# Mutating a nanobody against ferrous iron transport protein A

The target is ferrous iron transport protein A from Eubacteriales.

Target sequence: MNFCSLDTVKIGKTSKIIDINCNQLIKRRLFDLGIIENSNITPVFRSPFKDPTAYLIRGTIIALRSEDTQKIIVTI

Starting nanobody, numbered sequentially along the chain: QVQLQESGGGLVQAGGSLRLSCAVSGIPVRLMSSYWYRQAPGKQRELVAIIKRTGTTIYADSAKGRFTISRDNTKNTVYLQMDNLKPEDTAVYYCNAINGDDQYWGQGTQVTVSS

This is the structural model for those sequences.
Amino acid sequence: MNFCSLDTVKIGKTSKIIDINCNQLIKRRLFDLGIIENSNITPVFRSPFKDPTAYLIRGTIIALRSEDTQKIIVTI
Amino acid sequence: QVQLQESGGGLVQAGGSLRLSCAVSGIPVRLMSSYWYRQAPGKQRELVAIIKRTGTTIYADSAKGRFTISRDNTKNTVYLQMDNLKPEDTAVYYCNAINGDDQYWGQGTQVTVSS
């Protein structure tokens, strides 16, 4: 079992959320979208400017910035 | 100012033990998730142990059964107890902590395990 921050996960690779340490506003937004510990999440597209990255989770696409995804630890 | 300062590294024979300390100033450790990473020469930095804000601990497979992460809220310090050390544990060990607004890193402490 290996861990990394979510921002380092390669496009197309699914990971599982272990720890979410974003600020309270982002954490609340993730929670309202059903994004919690043990959720699967997959980066599917990076912006041409490298930020934000589009993530697939629970059948939905959401954009997250690296400043937030650096604070989310996943297992791969 | 938040500062993380690692200590406790050094030279140890295989089979030995070391305890690393990460002294935190400027913010209570109870408000953060804390991590120990290590980086061996020529390798990518790897995460070896996690202590969540809640106190839950999680270990990489390379560390399970040998390493123990803990937190002392009174001393505002995070520890990594490393037992049954092996030459492949030789690396610079870094503590890392995250509190939602910011991420903090220590400067690292060298651990060298001789056979």

Every structure and every verdict on binding here comes from prediction, not measurement.

## 1. S33->E

S33->E appears strongly detrimental to predicted binding relative to the starting nanobody, which remains the parent sequence until a mutant improves on it. The binder's S33, in CDR1, hydrogen-bonds to target D19 and N21, whereas the mutant cannot be placed reliably on the target. Glutamate is probably too long for this site, and it brings a negative charge toward the carboxylate of D19.

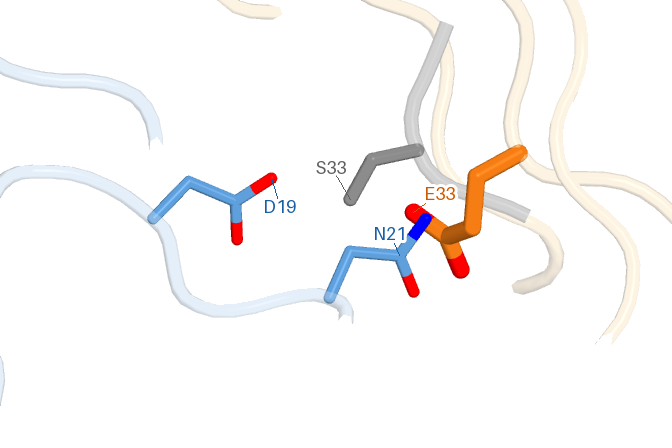
S33->E beside target D19 and N21, with the old side chain in gray, the new one in orange and target residues in blue. Each close-up shows one of several predicted models, with close polar atoms joined by dashes; the text goes by what most predictions agree on, which may be fewer bonds.

## 2. I98->T and G100->T

In comparison to the parent sequence, the binder carrying I98->T and G100->T shows a loss of predicted affinity. In the parent's CDR3, I98 rests against target N21 and K71, while the G100 backbone hydrogen-bonds to K71 and to the backbone of target N21 and N23. The mutant has no dependable bound model. Threonine may offer too little nonpolar surface at 98 or restrict the loop at 100, but the two effects cannot be separated.

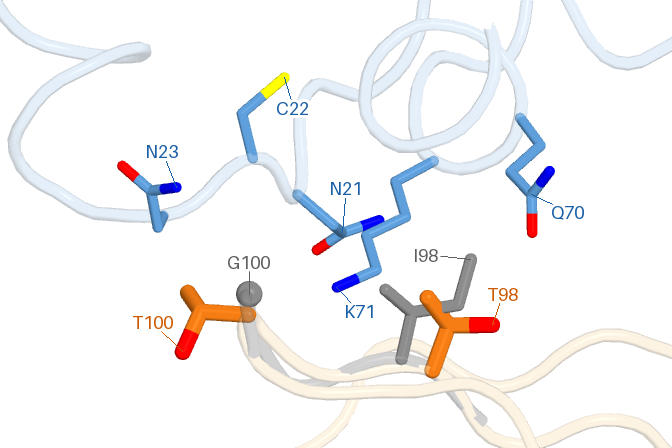
I98->T and G100->T with target N21, C22, N23, Q70 and K71.

## 3. K52->N

K52->N yields a binder expected to grip the target far less firmly than the parent sequence. The binder's K52, in CDR2, lies along target I18 and D19, hydrogen-bonds to the I18 backbone and forms a salt bridge with target E37. No convincing complex emerges with asparagine, which presumably lacks both the reach and the positive charge these contacts call for.

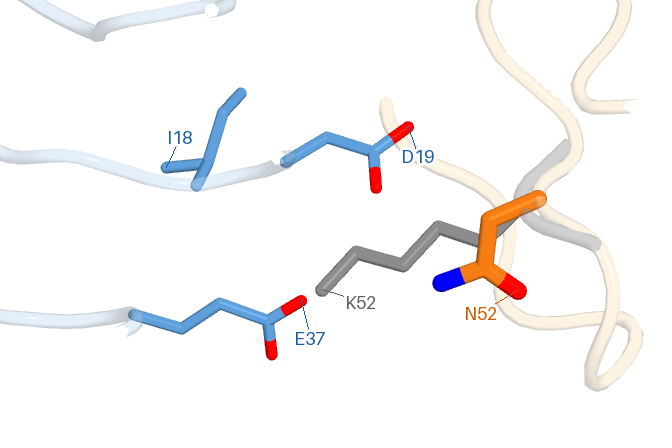
K52->N with target I18, D19 and E37.

## 4. K52->T and D101->G

Per the model, K52->T with D101->G probably impairs recognition of the target severely. The binder gives up the lysine that pairs with target E37, along with a CDR3 aspartate whose backbone hydrogen-bonds to target K71. How the mutant would sit is unresolved. Glycine retains a backbone able to make such a bond, so the lysine is the likelier loss, although this pair alone cannot establish that.

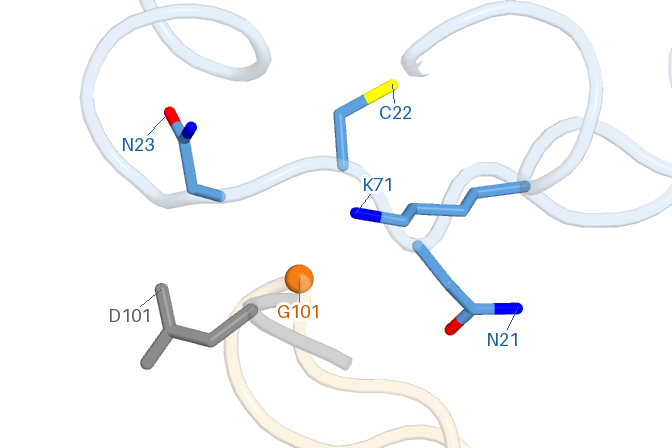
D101->G with target N21, C22, N23 and K71.

## 5. S33->K and Y35->N

The combination of S33->K and Y35->N appears highly detrimental to modelled binding. Both original CDR1 residues hydrogen-bond to target D19 and N21, and Y35 also leans on target I73. The mutant finds no well-defined position on the target. Lysine might complement D19 in charge but is probably too long for the serine's place, while asparagine has neither the ring nor the reach of tyrosine.

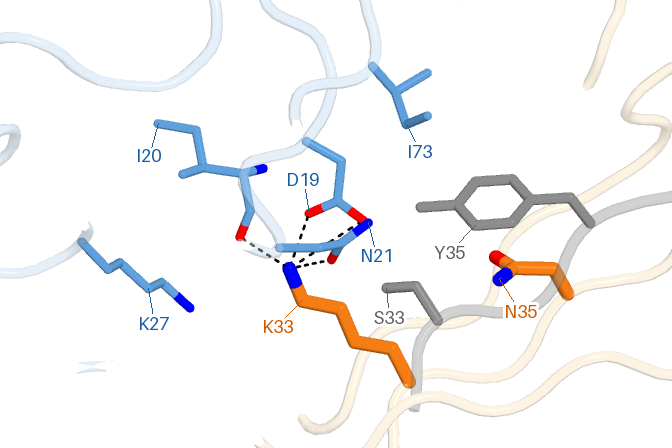
S33->K and Y35->N with target D19, I20, N21, K27 and I73.

## 6. I50->Y and D101->Y

Compared with the parent sequence, the binder carrying I50->Y and D101->Y shows a large loss of computed affinity. In the parent, I50 of CDR2 makes a nonpolar contact with F3 on a target strand, and the D101 backbone bonds to target K71. An aromatic partner for F3 is chemically plausible, yet no reliable complex results. Either tyrosine may be too bulky for its surroundings.

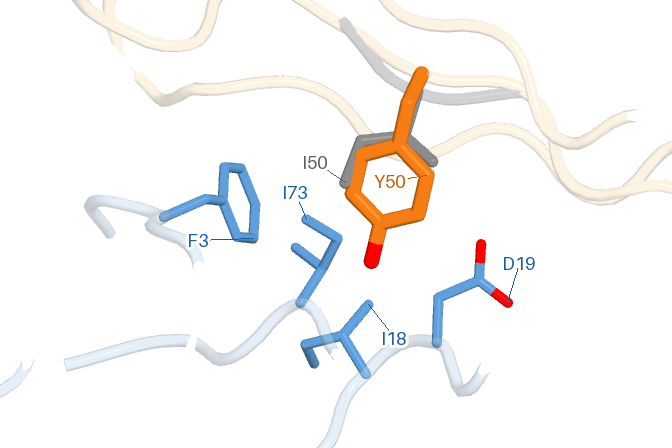
I50->Y laid onto the parent's pose, with target F3, I18, D19 and I73.

## 7. S33->T and R53->I

S33->T with R53->I yields a binder predicted to hold the target much less firmly than the parent sequence. The binder's R53, in CDR2, hydrogen-bonds to target N21 but lies near the like charge of target K27. Isoleucine removes that possible repulsion along with the bonding group, while threonine adds a methyl where S33 meets target D19 and N21. The mutant's placement is uncertain, and either crowding or the missing bond could be responsible.

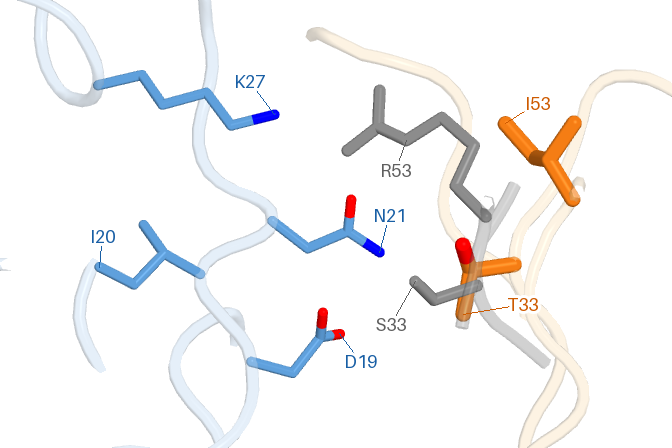
S33->T and R53->I with target D19, I20, N21 and K27.

## 8. K52->A and I98->T

According to the model, K52->A with I98->T probably weakens recognition greatly. Alanine cannot reproduce the lysine's salt bridge to target E37, and threonine offers less surface than isoleucine to target N21 and K71. There is no trustworthy bound structure to inspect, but the result agrees with the earlier mutants that shorten binder residue 52 and remove its charge.

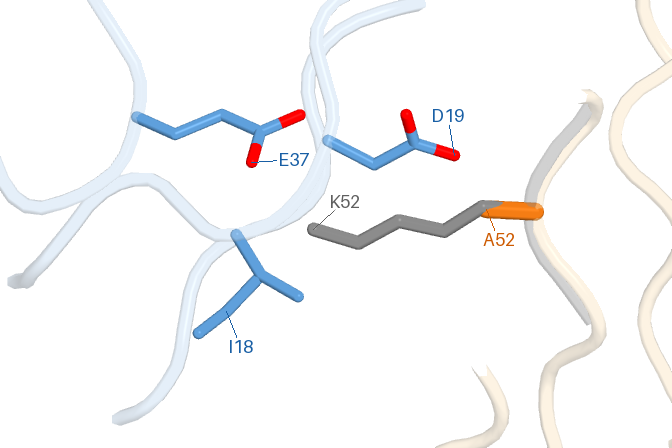
K52->A laid onto the parent's pose, with target I18, D19 and E37.

## 9. G100->D and D101->G

Together, G100->D and D101->G appear beneficial to predicted binding. In the parent sequence, G100 pairs with the backbone of target N21 and N23, and both CDR3 residues bond through their backbones to target K71. After the exchange, G101 pairs with the N21 backbone and keeps the bond to K71. D100 now rests against Q24, in a target helix, and hydrogen-bonds to its backbone.

The swap seems to preserve a flexible glycine for close backbone pairing while giving the aspartate a partner. Neither mutation can be credited alone, and both enter the parent sequence.

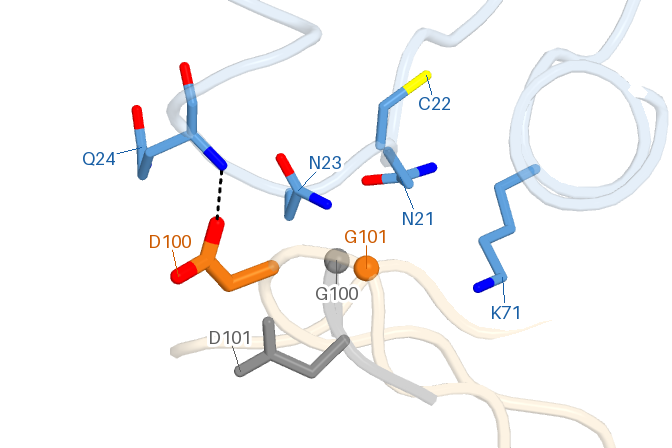
G100->D and D101->G with target N21, C22, N23, Q24 and K71.

## 10. I98->R

In comparison to the updated parent sequence, the binder carrying I98->R shows a gain in predicted affinity. Isoleucine contacts target N21 and K71, whereas arginine lies against N21 and target I73. Elsewhere, binder S33 loses its hydrogen bond to N21, and binder L47 loses contact with I73.

The long arginine stem may supply packing while its charged tip stays solvated. No new salt bridge appears, however, and the contacts do not clearly explain the gain. R98 is carried forward.

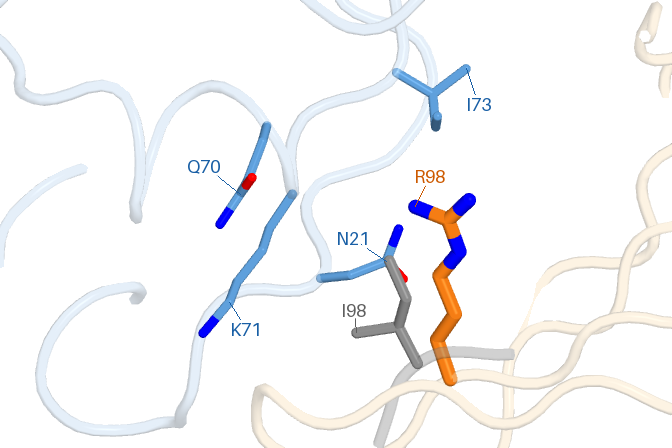
I98->R with target N21, Q70, K71 and I73.

## 11. K52->T and Y59->F

K52->T with Y59->F yields a binder expected to grip the target less firmly than the parent sequence. T52 touches target D19 and E37 and hydrogen-bonds to E37, but the salt bridge and the lysine's contacts with target I18 disappear. CDR2 residue 59 only grazes target M1 and F3 with either ring.

Elsewhere, binder Y35 gains packing against D19, binder I58 reaches I18 and binder G101 pairs with the backbone of target C22, while binder A60 leaves F3. These adjustments apparently fall short of replacing the lysine, and the mutant is set aside.

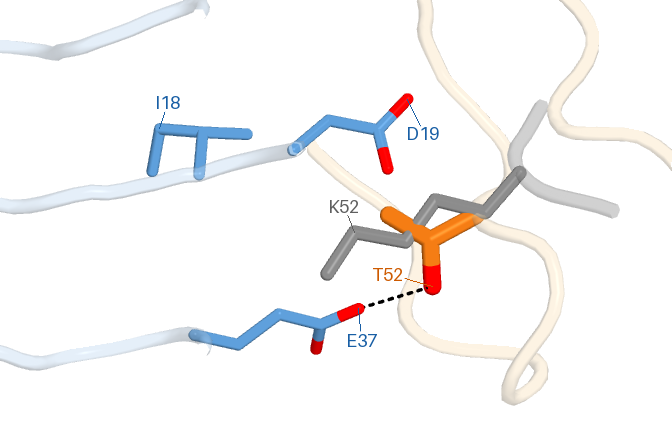
K52->T with target I18, D19 and E37.

## 12. I50->A

Per the model, I50->A probably impairs recognition severely. The parent's isoleucine sits against target F3, whereas alanine makes no lasting contact with the target. A new contact between binder I58 and target I18 does not compensate. This single mutation suggests that F3 needs substantial nonpolar bulk opposite it at position 50, and the isoleucine stays.

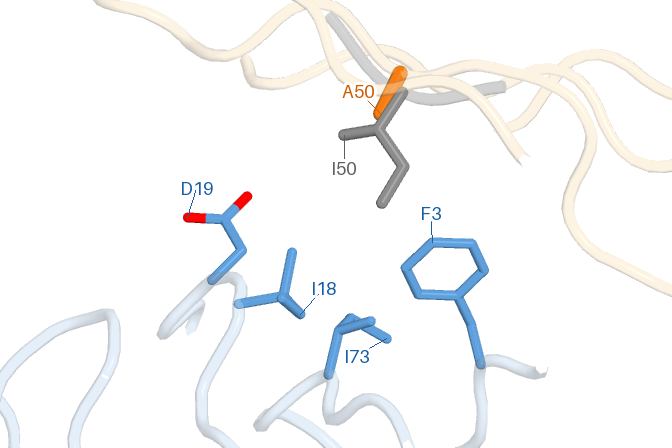
I50->A with target F3, I18, D19 and I73.

## 13. I50->D and R98->S

I50->D with R98->S appears very detrimental to computed binding. The parent sequence uses I50 to cover target F3 and R98 to contact target N21 and I73, but the mutant has no credible bound arrangement. Burying a carboxylate against a phenyl ring is likely to be costly, and serine is probably too short to replace the arginine's packing.

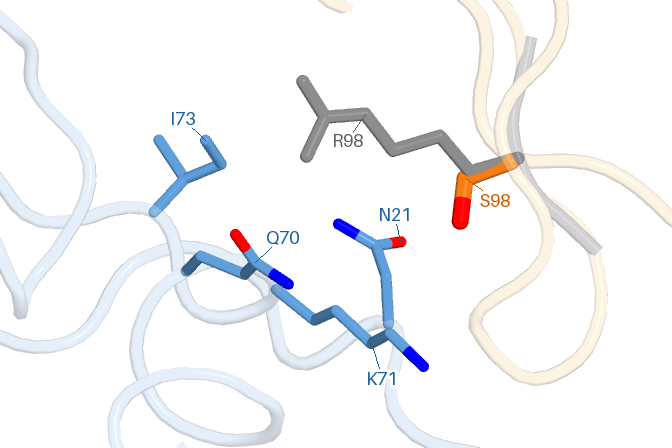
R98->S laid onto the parent's pose, with target N21, Q70, K71 and I73.

## 14. S33->F and D100->G

Relative to the parent sequence, the binder carrying S33->F and D100->G shows a steep loss of predicted affinity. In the current parent, S33 hydrogen-bonds to target D19, while D100 rests on target N23 and bonds to the backbone of target Q24. The mutant's binding geometry is undetermined. Phenylalanine puts a large ring in place of a small hydroxyl and glycine removes the aspartate side chain, so both sites may suffer.

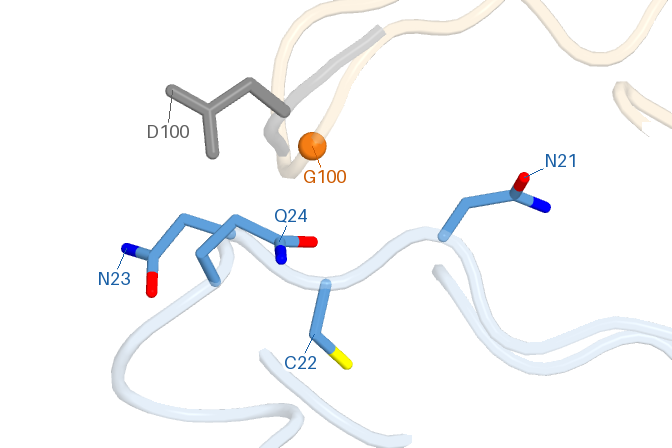
D100->G laid onto the parent's pose, with target N21, C22, N23 and Q24.

## 15. Y35->T and Y59->R

Y35->T with Y59->R yields a binder modelled to hold the target far more loosely than the parent sequence. Binder Y35 bonds to target D19 and N21 and lies against target I73, whereas Y59 merely brushes target M1 and F3. No clear complex is obtained. Threonine keeps a hydroxyl but probably cannot deliver it as far as tyrosine does, and a cost from the arginine cannot be excluded.

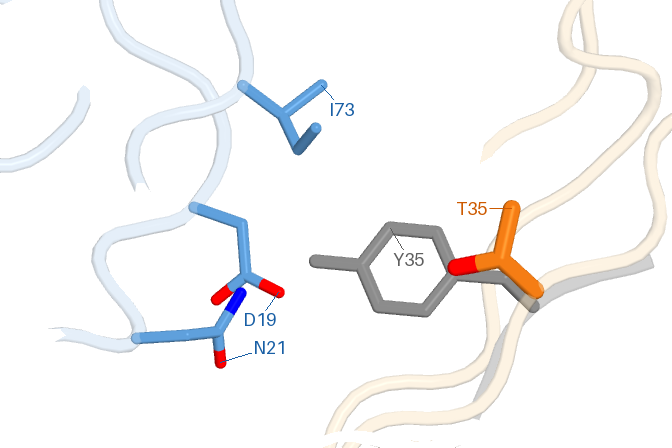
Y35->T with target D19, N21 and I73.

## 16. Y59->R and G101->S

In the model, Y59->R with G101->S probably does great harm to recognition. R59 stays marginal, just skimming target F3. The parent's G101 bonds to the backbone of target N21 and to target K71, but S101 holds no stable contact, although binder D100 gains a hydrogen bond to target Q24. The contacts point toward position 101, where a side chain may disturb the loop's close approach, but the mutations are not tested separately.

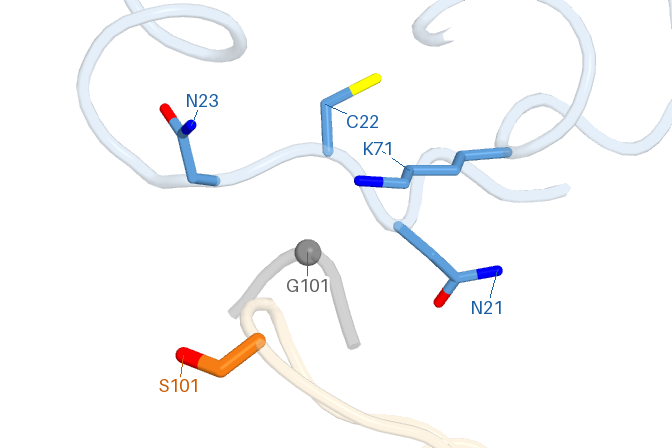
G101->S with target N21, C22, N23 and K71.

## 17. I58->V and Y59->F

I58->V with Y59->F appears beneficial to predicted binding. In CDR2, V58 keeps the isoleucine's contact with target F3 and also meets target I18. F59 only skims F3, losing the tyrosine's faint touch on target M1, and binder K52 gains packing against target E37.

The smaller valine may let CDR2 settle more snugly. Contact between residue 58 and I18 also occurs in poorer mutants, however, and neither mutation is isolated here. Both are retained.

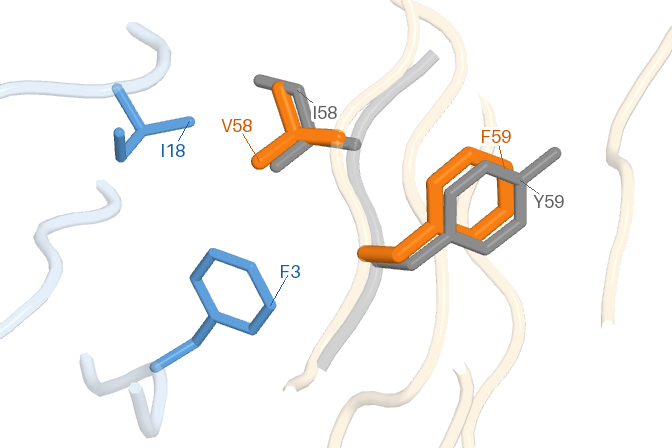
I58->V and Y59->F with target F3 and I18.

## The resulting design and what the target favors

The best design carries I58->V, Y59->F, I98->R, G100->D and D101->G. Its interface is modelled with confidence, and its predicted binding is far better than that of the starting nanobody.

Final sequence: QVQLQESGGGLVQAGGSLRLSCAVSGIPVRLMSSYWYRQAPGKQRELVAIIKRTGTTVFADSAKGRFTISRDNTKNTVYLQMDNLKPEDTAVYYCNARNDGDQYWGQGTQVTVSS

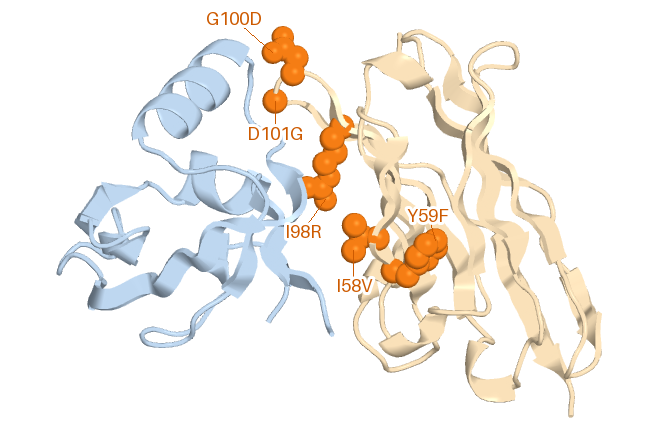
The whole final complex, with the target in pale blue, the binder in pale orange and side chains that differ from the start as orange spheres.

The predictions favor a nonpolar patch around target F3, built from binder L47, I50, V58 and A60, with binder D61 bonding to the backbone of target M1. Position 50 suits a medium-sized aliphatic side chain. Alanine is very costly there, and mutants containing tyrosine or aspartate also fare badly.

Around target D19 and N21, the predictions favor a small hydroxyl at binder position 33 and tyrosine at 35. Every mutant that enlarges the first or shortens the second falls far behind, though most carry another mutation. Position 52 is best served by lysine, long enough to lie along target I18 and charged to pair with target E37, so short neutral replacements are best avoided.

In CDR3, the favored arrangement is arginine at 98 against target N21, aspartate at 100 beside target N23 and Q24, and glycine at 101 for backbone bonds to target N21 and K71. Short polar residues at 98, serine at 101 and arginine at CDR2 position 59 occur only in poorer double mutants, so the predictions argue against them more tentatively.